# Side-chain swaps in an antibody Fv against a GNAT family protein

The target was a GNAT family protein from Flavobacteriaceae: MQENGKITLRGLEPADKNQLTQLANNKKIWENVSDRFPYPYTEEHAEAFIKLQSKDETEKVFAIEYEREFCGCVGLKFQKDVYHKSAEVGYWIGEPFWDRSIATRAVELLVRYAFEELKLNRVFASAFEYNVGSMRVLEKNGFQKEGIAQKAVFKNNNFWDEHRYALVKKE

The starting heavy and light variable domains, each numbered sequentially: VH: QVQLTESGPGLVAPSQSLSITCTVSGFSLDESSVHWVRQPPGKGLEWLVVIIYDDDIYYNSALKSRLSISKDNSKSQVFLKMNSLQTDDTAMYYCARGFSLQYWGQGTTLTVSS VL: DIELTQSPATLSVTPGDSVSLSCRASQSILFFLHWYQQKSHESPRLLIKYVTTLESGIPSRFSGSGSGTDFTLSINSVETEDFGMYFCQQIRRGRYTFGGGTKLEIK

Predicted structure:
């Protein structure tokens, strides 16, 4: 449980399957994420994803709950070797829940968890050049742009720049 | 237990302003959205406005110029104001809580008549 | 704005009949549609979220189906307590539009 009671991060549950599927099955979400996120998104994909989270040590994914409704996911992908004190932030929000500052608050809670509970030193995230909304969420959370990976992304039969952001724990 | 109760003036003359209060209990206004919805006599439902947890406000675009909404967390109250009333603003006015309008008040009737 | 058209406007049935109520959207709303019931002199009551998910306490004789622009609320074996108005609602991007309603009445 985090500081703010308006938005809650919790573990994924089997009961999330139907709403997760219906929210995730949206091409507008797929356009802003890696191809590992399927489209069309099916109940089978949701069930497999939820089951994976109970035993996957390479990442920690939370359901985002707003007004007691599942509205998306936020998570950390842990890094290895010399980078093991860093993690990559990823998130998505269902389209009905956009423009309500939910992503900004979810990332805030996730960063606090990363630094305070997991004792990580750094979190980072990337956004495709056209995903201005994601860049604003990161900037509002104090992430600093570290660079642009020129034309690193191939999506929708086009090459796109990827903007790279990070936040380092303050001493 | 979640409860919402609307109160308002009942009868108002044309061209005047409406002020309706939604008093809530069983939840915090800092943690839930509150909507206003109206229903003209014998007709369907029309969504008007929502105020959400960070005080952002989203209006029905057709009515935006005449509506305002505010809240007082310490009194557990949400206030709807509508200006320049016309007879076709006659309706039952409801407040409702939650993203999916899970909880509704009983409504309060507004009649706009000279 | 997205318009929702409900049909029929009125549906007269005998208790025990099974019925379907239609809701059509003017453009795709994917799965972002809710159903509400409003009995005479009462406030609306949420029945179904996101096309198919029944709210707690709603009898299993209610079900929903559809996607995109065409949606259906079904009531298997109508009971006397089911008579009243039924509204669909779209919630894509948090903007809310209701259909005009279908009146379910005793024949």
């Amino acid at each position: 449980m985090q500081e703010n009671g308006k938005i809650t991060l919790r573990g994924l549950e089997p009961a999330d399957k139907n709403q997760l599927t219906q929210l995730a099955n949206n091409k507008k979400i797929w356009e802003n994420v890696s191809d590992r996120f399927p489209y069309p998104y099916t109940e089978e994909h949701a069930e497999a994803f939820i089951k994976l989270q109970s035993k996957d040590e390479t990442e920690k994914v939370f359901a985002i709950e707003y007004e007691r409704e599942f509205c998306g996911c936020v998570g950390l992908k842990f890094q290895k070797d010399v980078y093991h004190k860093s993690a990559e932030v990823g998130y998505w929000i269902g389209e009905p829940f956009w423009d309500r500052s939910i992503a900004t608050r979810a990332v805030e809670l996730l960063v606090r968890y990363a630094f305070e509970e997991l004792k990580l030193n750094r979190v980072f995230a990337s956004a495709f050049e056209y995903n201005v909304g994601s860049m604003r969420v990161l900037e509002k959370n104090g992430f600093q742009k570290e660079g642009i990976a020129q034309k690193a992304v191939f999506k929708n039969n086009n090459f796109w720049d990827e903007h790279r952001y990070a936040l380092v724990k303050k001493e | 237990q979640v409860q919402l109760t609307e109160s308002g003036p009942g009868l108002v003359a044309p061209s005047q302003s409406l002020s309706i209060t939604c008093t809530v209990s069983g939840f915090s206004l800092d943690e839930s959205s509150v909507h206003w919805v109206r229903q003209p006599p014998g007709k369907g439902l029309e969504w008007l406005v929502v105020i959400i947890y960070d005080d952002d406000i989203y209006y029905n675009s057709a009515l935006k110029s005449r509506l305002s909404i505010s809240k007082d967390n310490s009194k557990s109250q949400v206030f709807l104001k509508m200006n320049s009333l016309q007879t076709d603003d006659t309706a039952m006015y409801y407040c409702a809580r939650g993203f999916s309008l899970q909880y509704w008040g009983q409504g309060t009737t507004l009649t706009v008549s000279s | 704005d997205i318009e929702l058209t409900q049909s029929p406007a009125t549906l007269s049935v005998t208790p025990g009949d099974s019925v379907s109520l239609s809701c059509r959207a003017s453009q795709s709303i994917l799965f972002f549609l809710h159903w509400y019931q409003q009995k005479s002199h009462e406030s609306p009551r949420l029945l179904i979220k996101y096309v198919t998910t029944l709210e707690s306490g709603i009898p299993s004789r209610f079900s929903g189906s559809g996607s995109g622009t065409d949606f259906t609320l079904s009531i298997n074996s109508v009971e006397t307590e089911d008579f009243g108005m039924y509204f669909c609602q779209q919630i894509r991007r948090g903007r809310y539009t209701f259909g005009g309603g279908t009146k379910l009445e005793i024949k």

Every verdict on binding here came from scoring a predicted interface, so structures and outcomes alike were computed, not measured.

## The CDR1 loops of both chains

The first trial, light Leu30Ala, scored below the starting design, which remained the running best. In CDR-L1, the leucine had rested against target Asn26, whereas alanine made no lasting contact with the target. A lone methyl group was probably too short to reach across this part of the interface.

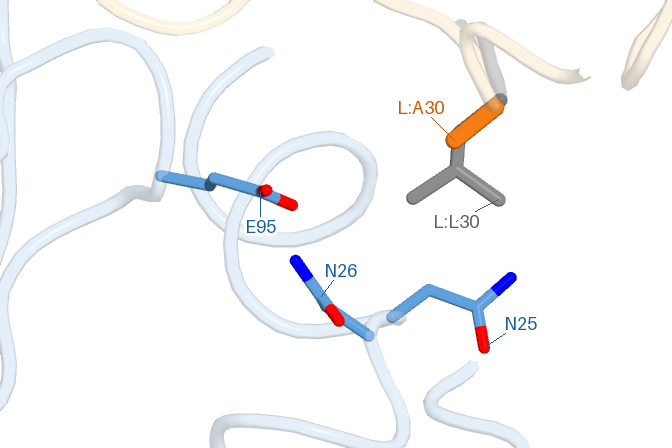
Light Leu30Ala is shown with the old side chain in gray, the new one in orange, and target Asn25, Asn26 and Glu95 in blue. Only one of the repeated predictions is pictured each time, with dashes for its possible hydrogen bonds; a bond that most other predictions lack is treated as absent in the text.

Heavy Ser32Thr, in CDR-H1, was predicted to be neutral and was not kept. Serine had only grazed target Glu67, while threonine formed a hydrogen bond to it, and light Ile91 also settled against target Pro96. A new hydrogen bond need not bring a net gain, since both partners must give up bonds to water, and that may have been the case here.

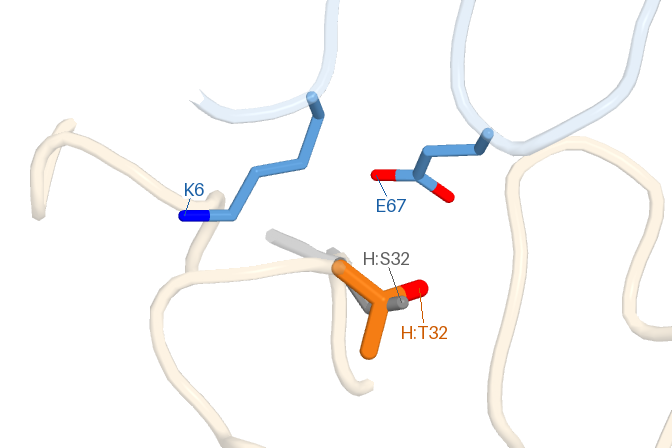
Heavy Ser32Thr is shown beside target Lys6 and Glu67.

With light Phe32Tyr, predicted affinity increased, and this design became the running best. The CDR-L1 phenylalanine had lain against target Leu23, Glu95 and Pro96. Tyrosine preserved that packing and added a hydrogen bond to target Asn26. The likely advantage was a polar group added to a ring that already fitted.

Other contacts shifted too, so the new bond may not have been the whole explanation. Light Ile91 met target Pro96, and the backbone of light Gly94 bonded to target Arg100. Meanwhile, heavy Ile52 lost its packing against that arginine, and heavy Tyr53 lost its hydrogen bond to the arginine's backbone.

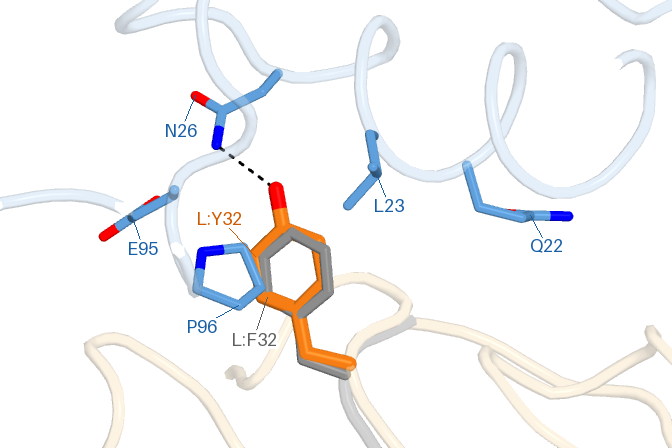
Light Phe32Tyr is shown among target Gln22, Leu23, Asn26, Glu95 and Pro96.

Heavy Glu31Asp came out about level with the running best and was set aside. The CDR-H1 glutamate had only skimmed target Asn4, Lys6 and Glu67. The shorter aspartate leaned on target Lys6 but also sat near the negative charge of target Glu3, so closer packing and repulsion may have offset each other.

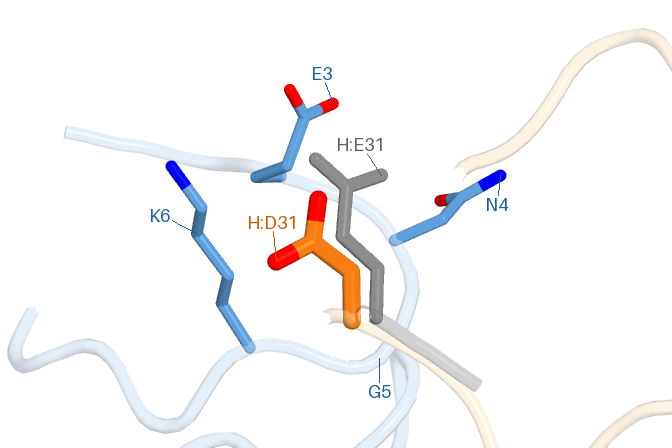
Heavy Glu31Asp is shown with target Glu3, Asn4, Gly5 and Lys6.

Heavy Ser32Phe came out ahead in the prediction and joined light Phe32Tyr in the running best. Where serine had hardly reached target Glu67, the phenyl ring lay against both Glu67 and its neighbor Arg68. The backbone hydrogen bond from light Gly94 to target Arg100 disappeared. Glutamate and arginine carry their charges on hydrocarbon stems, which offer a surface for a ring. Since threonine had been neutral here on the starting design, covering that surface seemed to matter more than adding a hydrogen bond.

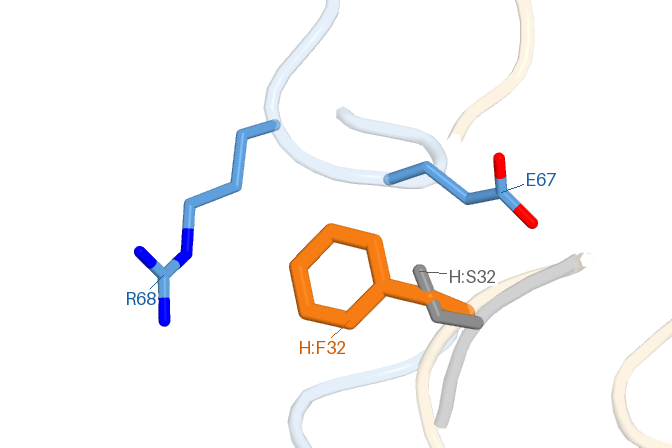
Heavy Ser32Phe is shown next to target Glu67 and Arg68.

Light Leu30Phe was predicted to be deleterious, so leucine stayed. Both side chains rested on target Asn26, and the contacts did not explain the difference. Taken with the alanine result, the trial suggested a preference for intermediate size, with a rigid ring perhaps harder to accommodate.

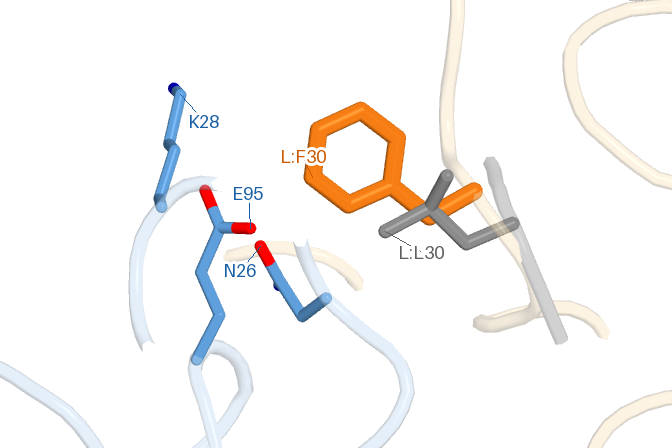
Light Leu30Phe is shown near target Asn26, Lys28 and Glu95.

## CDR-H3 and the light-chain loops

Predicted affinity decreased with heavy Phe99Met, and the swap was dropped. This CDR-H3 phenylalanine had bridged two stretches of the target, touching Tyr66 and Glu69 in one and Pro96, Phe97 and Arg100 in the other. Methionine held most of these contacts and the backbone hydrogen bond to target Glu67. However, it no longer packed against target Glu69, which also lost its salt bridge to light Lys49. A broad, flat ring probably filled this site better than a slender, flexible chain, although both are hydrophobic.

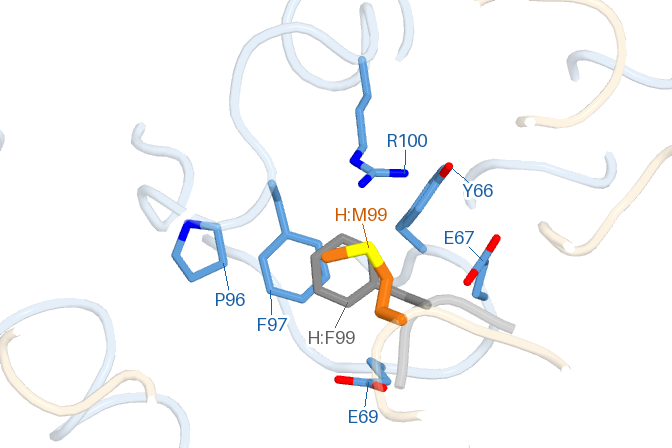
Heavy Phe99Met is shown amid target Tyr66, Glu67, Glu69, Pro96, Phe97 and Arg100.

Light Leu33Val made no appreciable difference to the prediction and was not carried forward. Neither residue had a persistent contact with the target from this CDR-L1 position. Although it adjoined light Tyr32, shortening it apparently left the binding surface undisturbed.

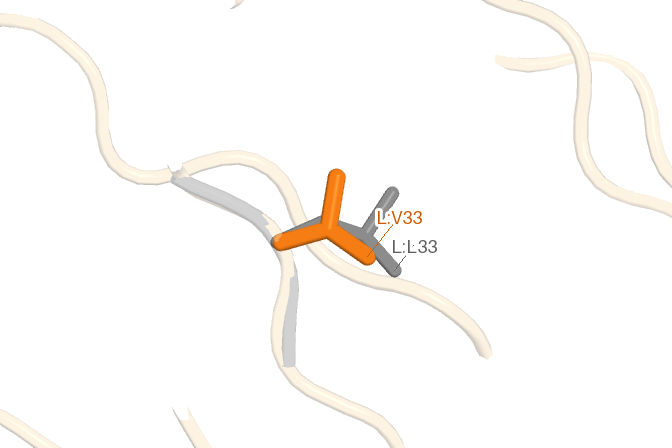
Light Leu33Val is shown with no target residue near enough to be drawn.

In CDR-L2, light Thr52Asn scored about the same as the running best, which kept its threonine. That residue had been hydrogen-bonded to target Asn18, and asparagine bonded to target Gln22 instead. Both partners are helical residues with amide side chains, so the swap plausibly traded one polar contact for another of similar worth.

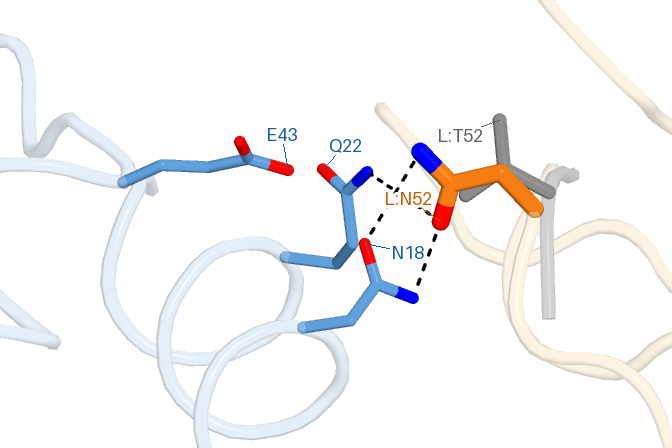
Light Thr52Asn is shown with target Asn18, Gln22 and Glu43.

## CDR-H2 and the base of CDR-H3

Heavy Tyr53Glu was neutral in the prediction, leaving the running best unchanged. Like the CDR-H2 tyrosine, glutamate lay against target Lys6 and Tyr66, and it added a salt bridge to the former and a hydrogen bond to the latter. Heavy Ile52 also regained its contact with target Arg100. On the other hand, the new carboxylate sat near target Glu67, and light Lys49 lost its salt bridge to target Glu69. These gains and costs may have canceled, because a new charge feels all its neighbors.

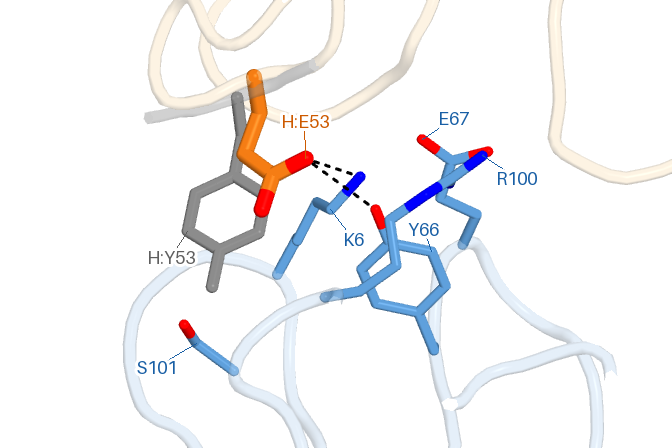
Heavy Tyr53Glu is shown alongside target Lys6, Tyr66, Glu67, Arg100 and Ser101.

Predicted affinity held steady with heavy Tyr58Trp, also in CDR-H2, and the swap was not adopted. Tyrosine had made a hydrogen bond to the backbone of target Asp99, whereas tryptophan pressed against the same residue without that bond. The larger ring's packing seemed to compensate for the missing hydroxyl.

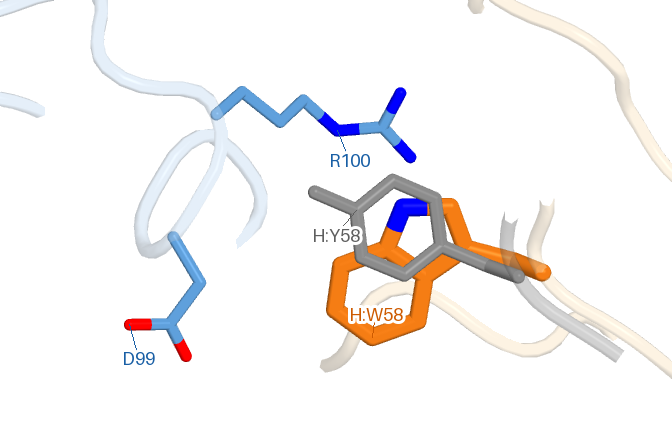
Heavy Tyr58Trp is shown by target Asp99 and Arg100.

Heavy Gly98Met came out behind in the prediction, and glycine was retained. Glycine had brushed target Glu67, but methionine found no stable partner. Next door, heavy Phe99 exchanged its backbone hydrogen bond to target Glu67 for packing and lost touch with target Pro96 and Arg100. New contacts from heavy Ser100 to target Arg68 and from light Tyr50 to target Glu69 did not make up the deficit. Having no side chain, glycine probably allowed the CDR-H3 shape that seated the neighboring ring.

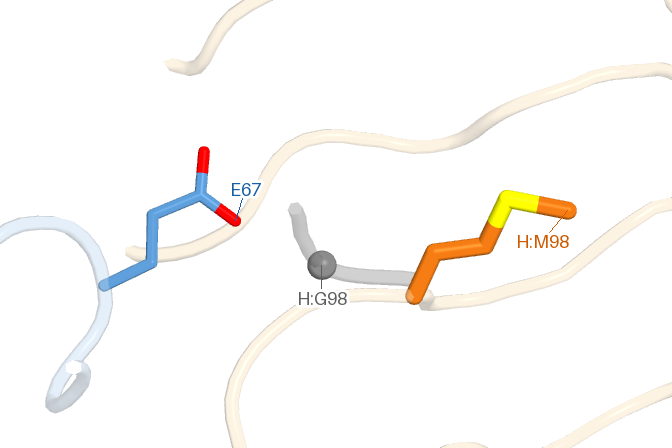
Heavy Gly98Met is shown with target Glu67.

Heavy Tyr53Ser scored on a par with the running best and was not kept. The tyrosine's packing against target Lys6 and Tyr66 gave way to a faint contact with Lys6, while light Thr52 gained a hydrogen bond to target Gln22. With aromatic, acidic and small polar residues all faring alike, this position appeared to contribute less than its contacts suggested.

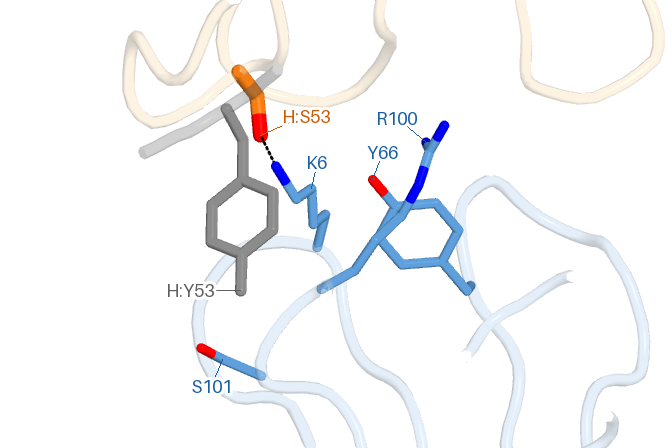
Heavy Tyr53Ser is shown near target Lys6, Tyr66, Arg100 and Ser101.

## The CDR1 edges of the interface

The prediction was essentially unchanged by heavy Asp30Gln, so aspartate remained. Both residues made only glancing contact with target Lys6, which may be why removing the negative charge mattered little. Farther away, light Arg93 met target Trp98 and the light Gly94 backbone bonded to target Arg100, without a net predicted benefit.

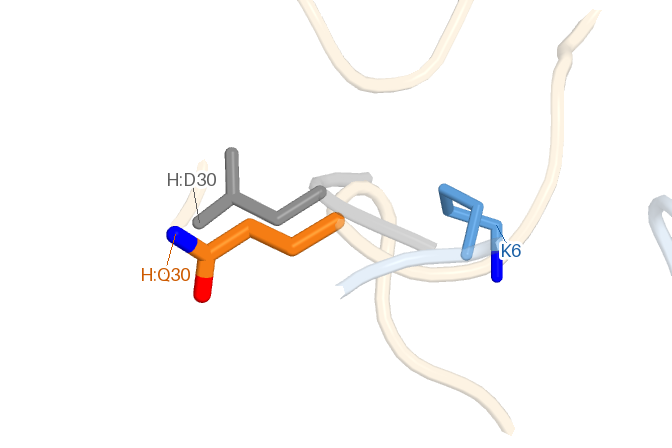
Heavy Asp30Gln is shown beside target Lys6.

Light Leu30Asn was predicted to be neutral and did not displace the running best. Leucine's packing against target Asn26 was replaced by a hydrogen bond to the backbone of target Asn25. Asparagine resembles leucine in length and branching but is polar. Because alanine and phenylalanine had both scored below leucine, size seemed more important here than hydrophobicity.

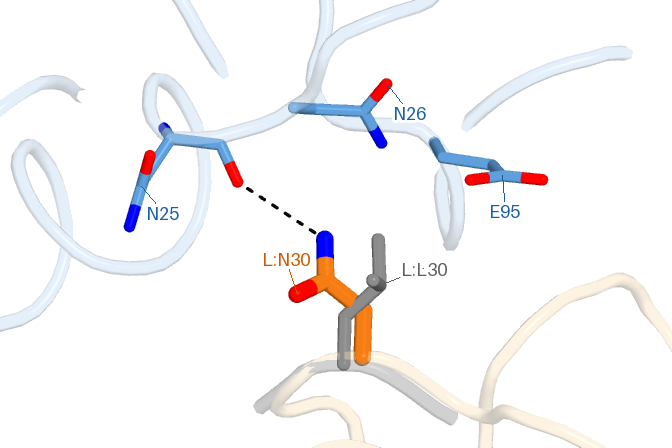
Light Leu30Asn is shown with target Asn25, Asn26 and Glu95.

## The interface as a whole

The best design overall carried light Phe32Tyr + heavy Ser32Phe and scored far above the starting design in the prediction.

Its sequences were: VH: QVQLTESGPGLVAPSQSLSITCTVSGFSLDEFSVHWVRQPPGKGLEWLVVIIYDDDIYYNSALKSRLSISKDNSKSQVFLKMNSLQTDDTAMYYCARGFSLQYWGQGTTLTVSS VL: DIELTQSPATLSVTPGDSVSLSCRASQSILFYLHWYQQKSHESPRLLIKYVTTLESGIPSRFSGSGSGTDFTLSINSVETEDFGMYFCQQIRRGRYTFGGGTKLEIK

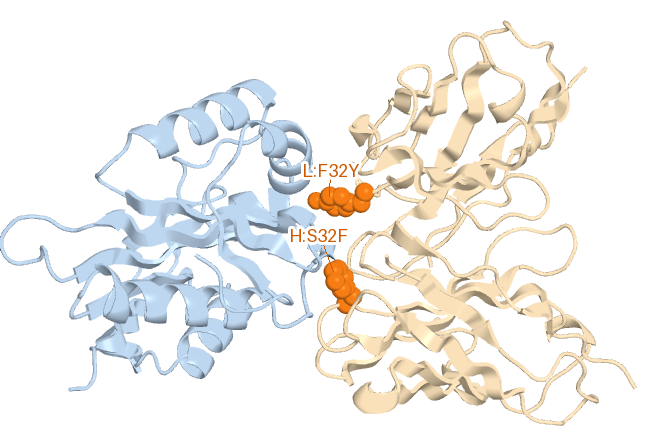
The whole final complex is shown with the target in pale blue, the binder in pale orange, and the side chains that differ from the start as orange spheres.

The predictions favored aromatic rings at three positions. These were phenylalanine at heavy 32 against target Glu67 and Arg68, phenylalanine at heavy 99 among target Tyr66, Glu69, Pro96, Phe97 and Arg100, and tyrosine at light 32, which covered target Leu23, Glu95 and Pro96 while bonding to Asn26.

Around these rings, the modeled interface met the target's acidic residues with hydrogen-bond donors and positive charges. Heavy Ser33 bonded to target Glu67, light Arg92 paired with target Glu95, and heavy Ser100, heavy Gln102 and light Lys49 engaged target Glu69. These positions were never swapped, so their individual worth remained untested. Heavy 30, 31, 53 and 58 and light 33 and 52 tolerated the swaps tried without any predicted gain.

For this target, the predictions favored keeping the three rings, with glycine at heavy 98 and a medium-sized residue such as leucine or asparagine at light 30. They disfavored a bulky side chain at heavy 98, a flexible methionine in place of the ring at heavy 99, and either a very small or an aromatic side chain at light 30.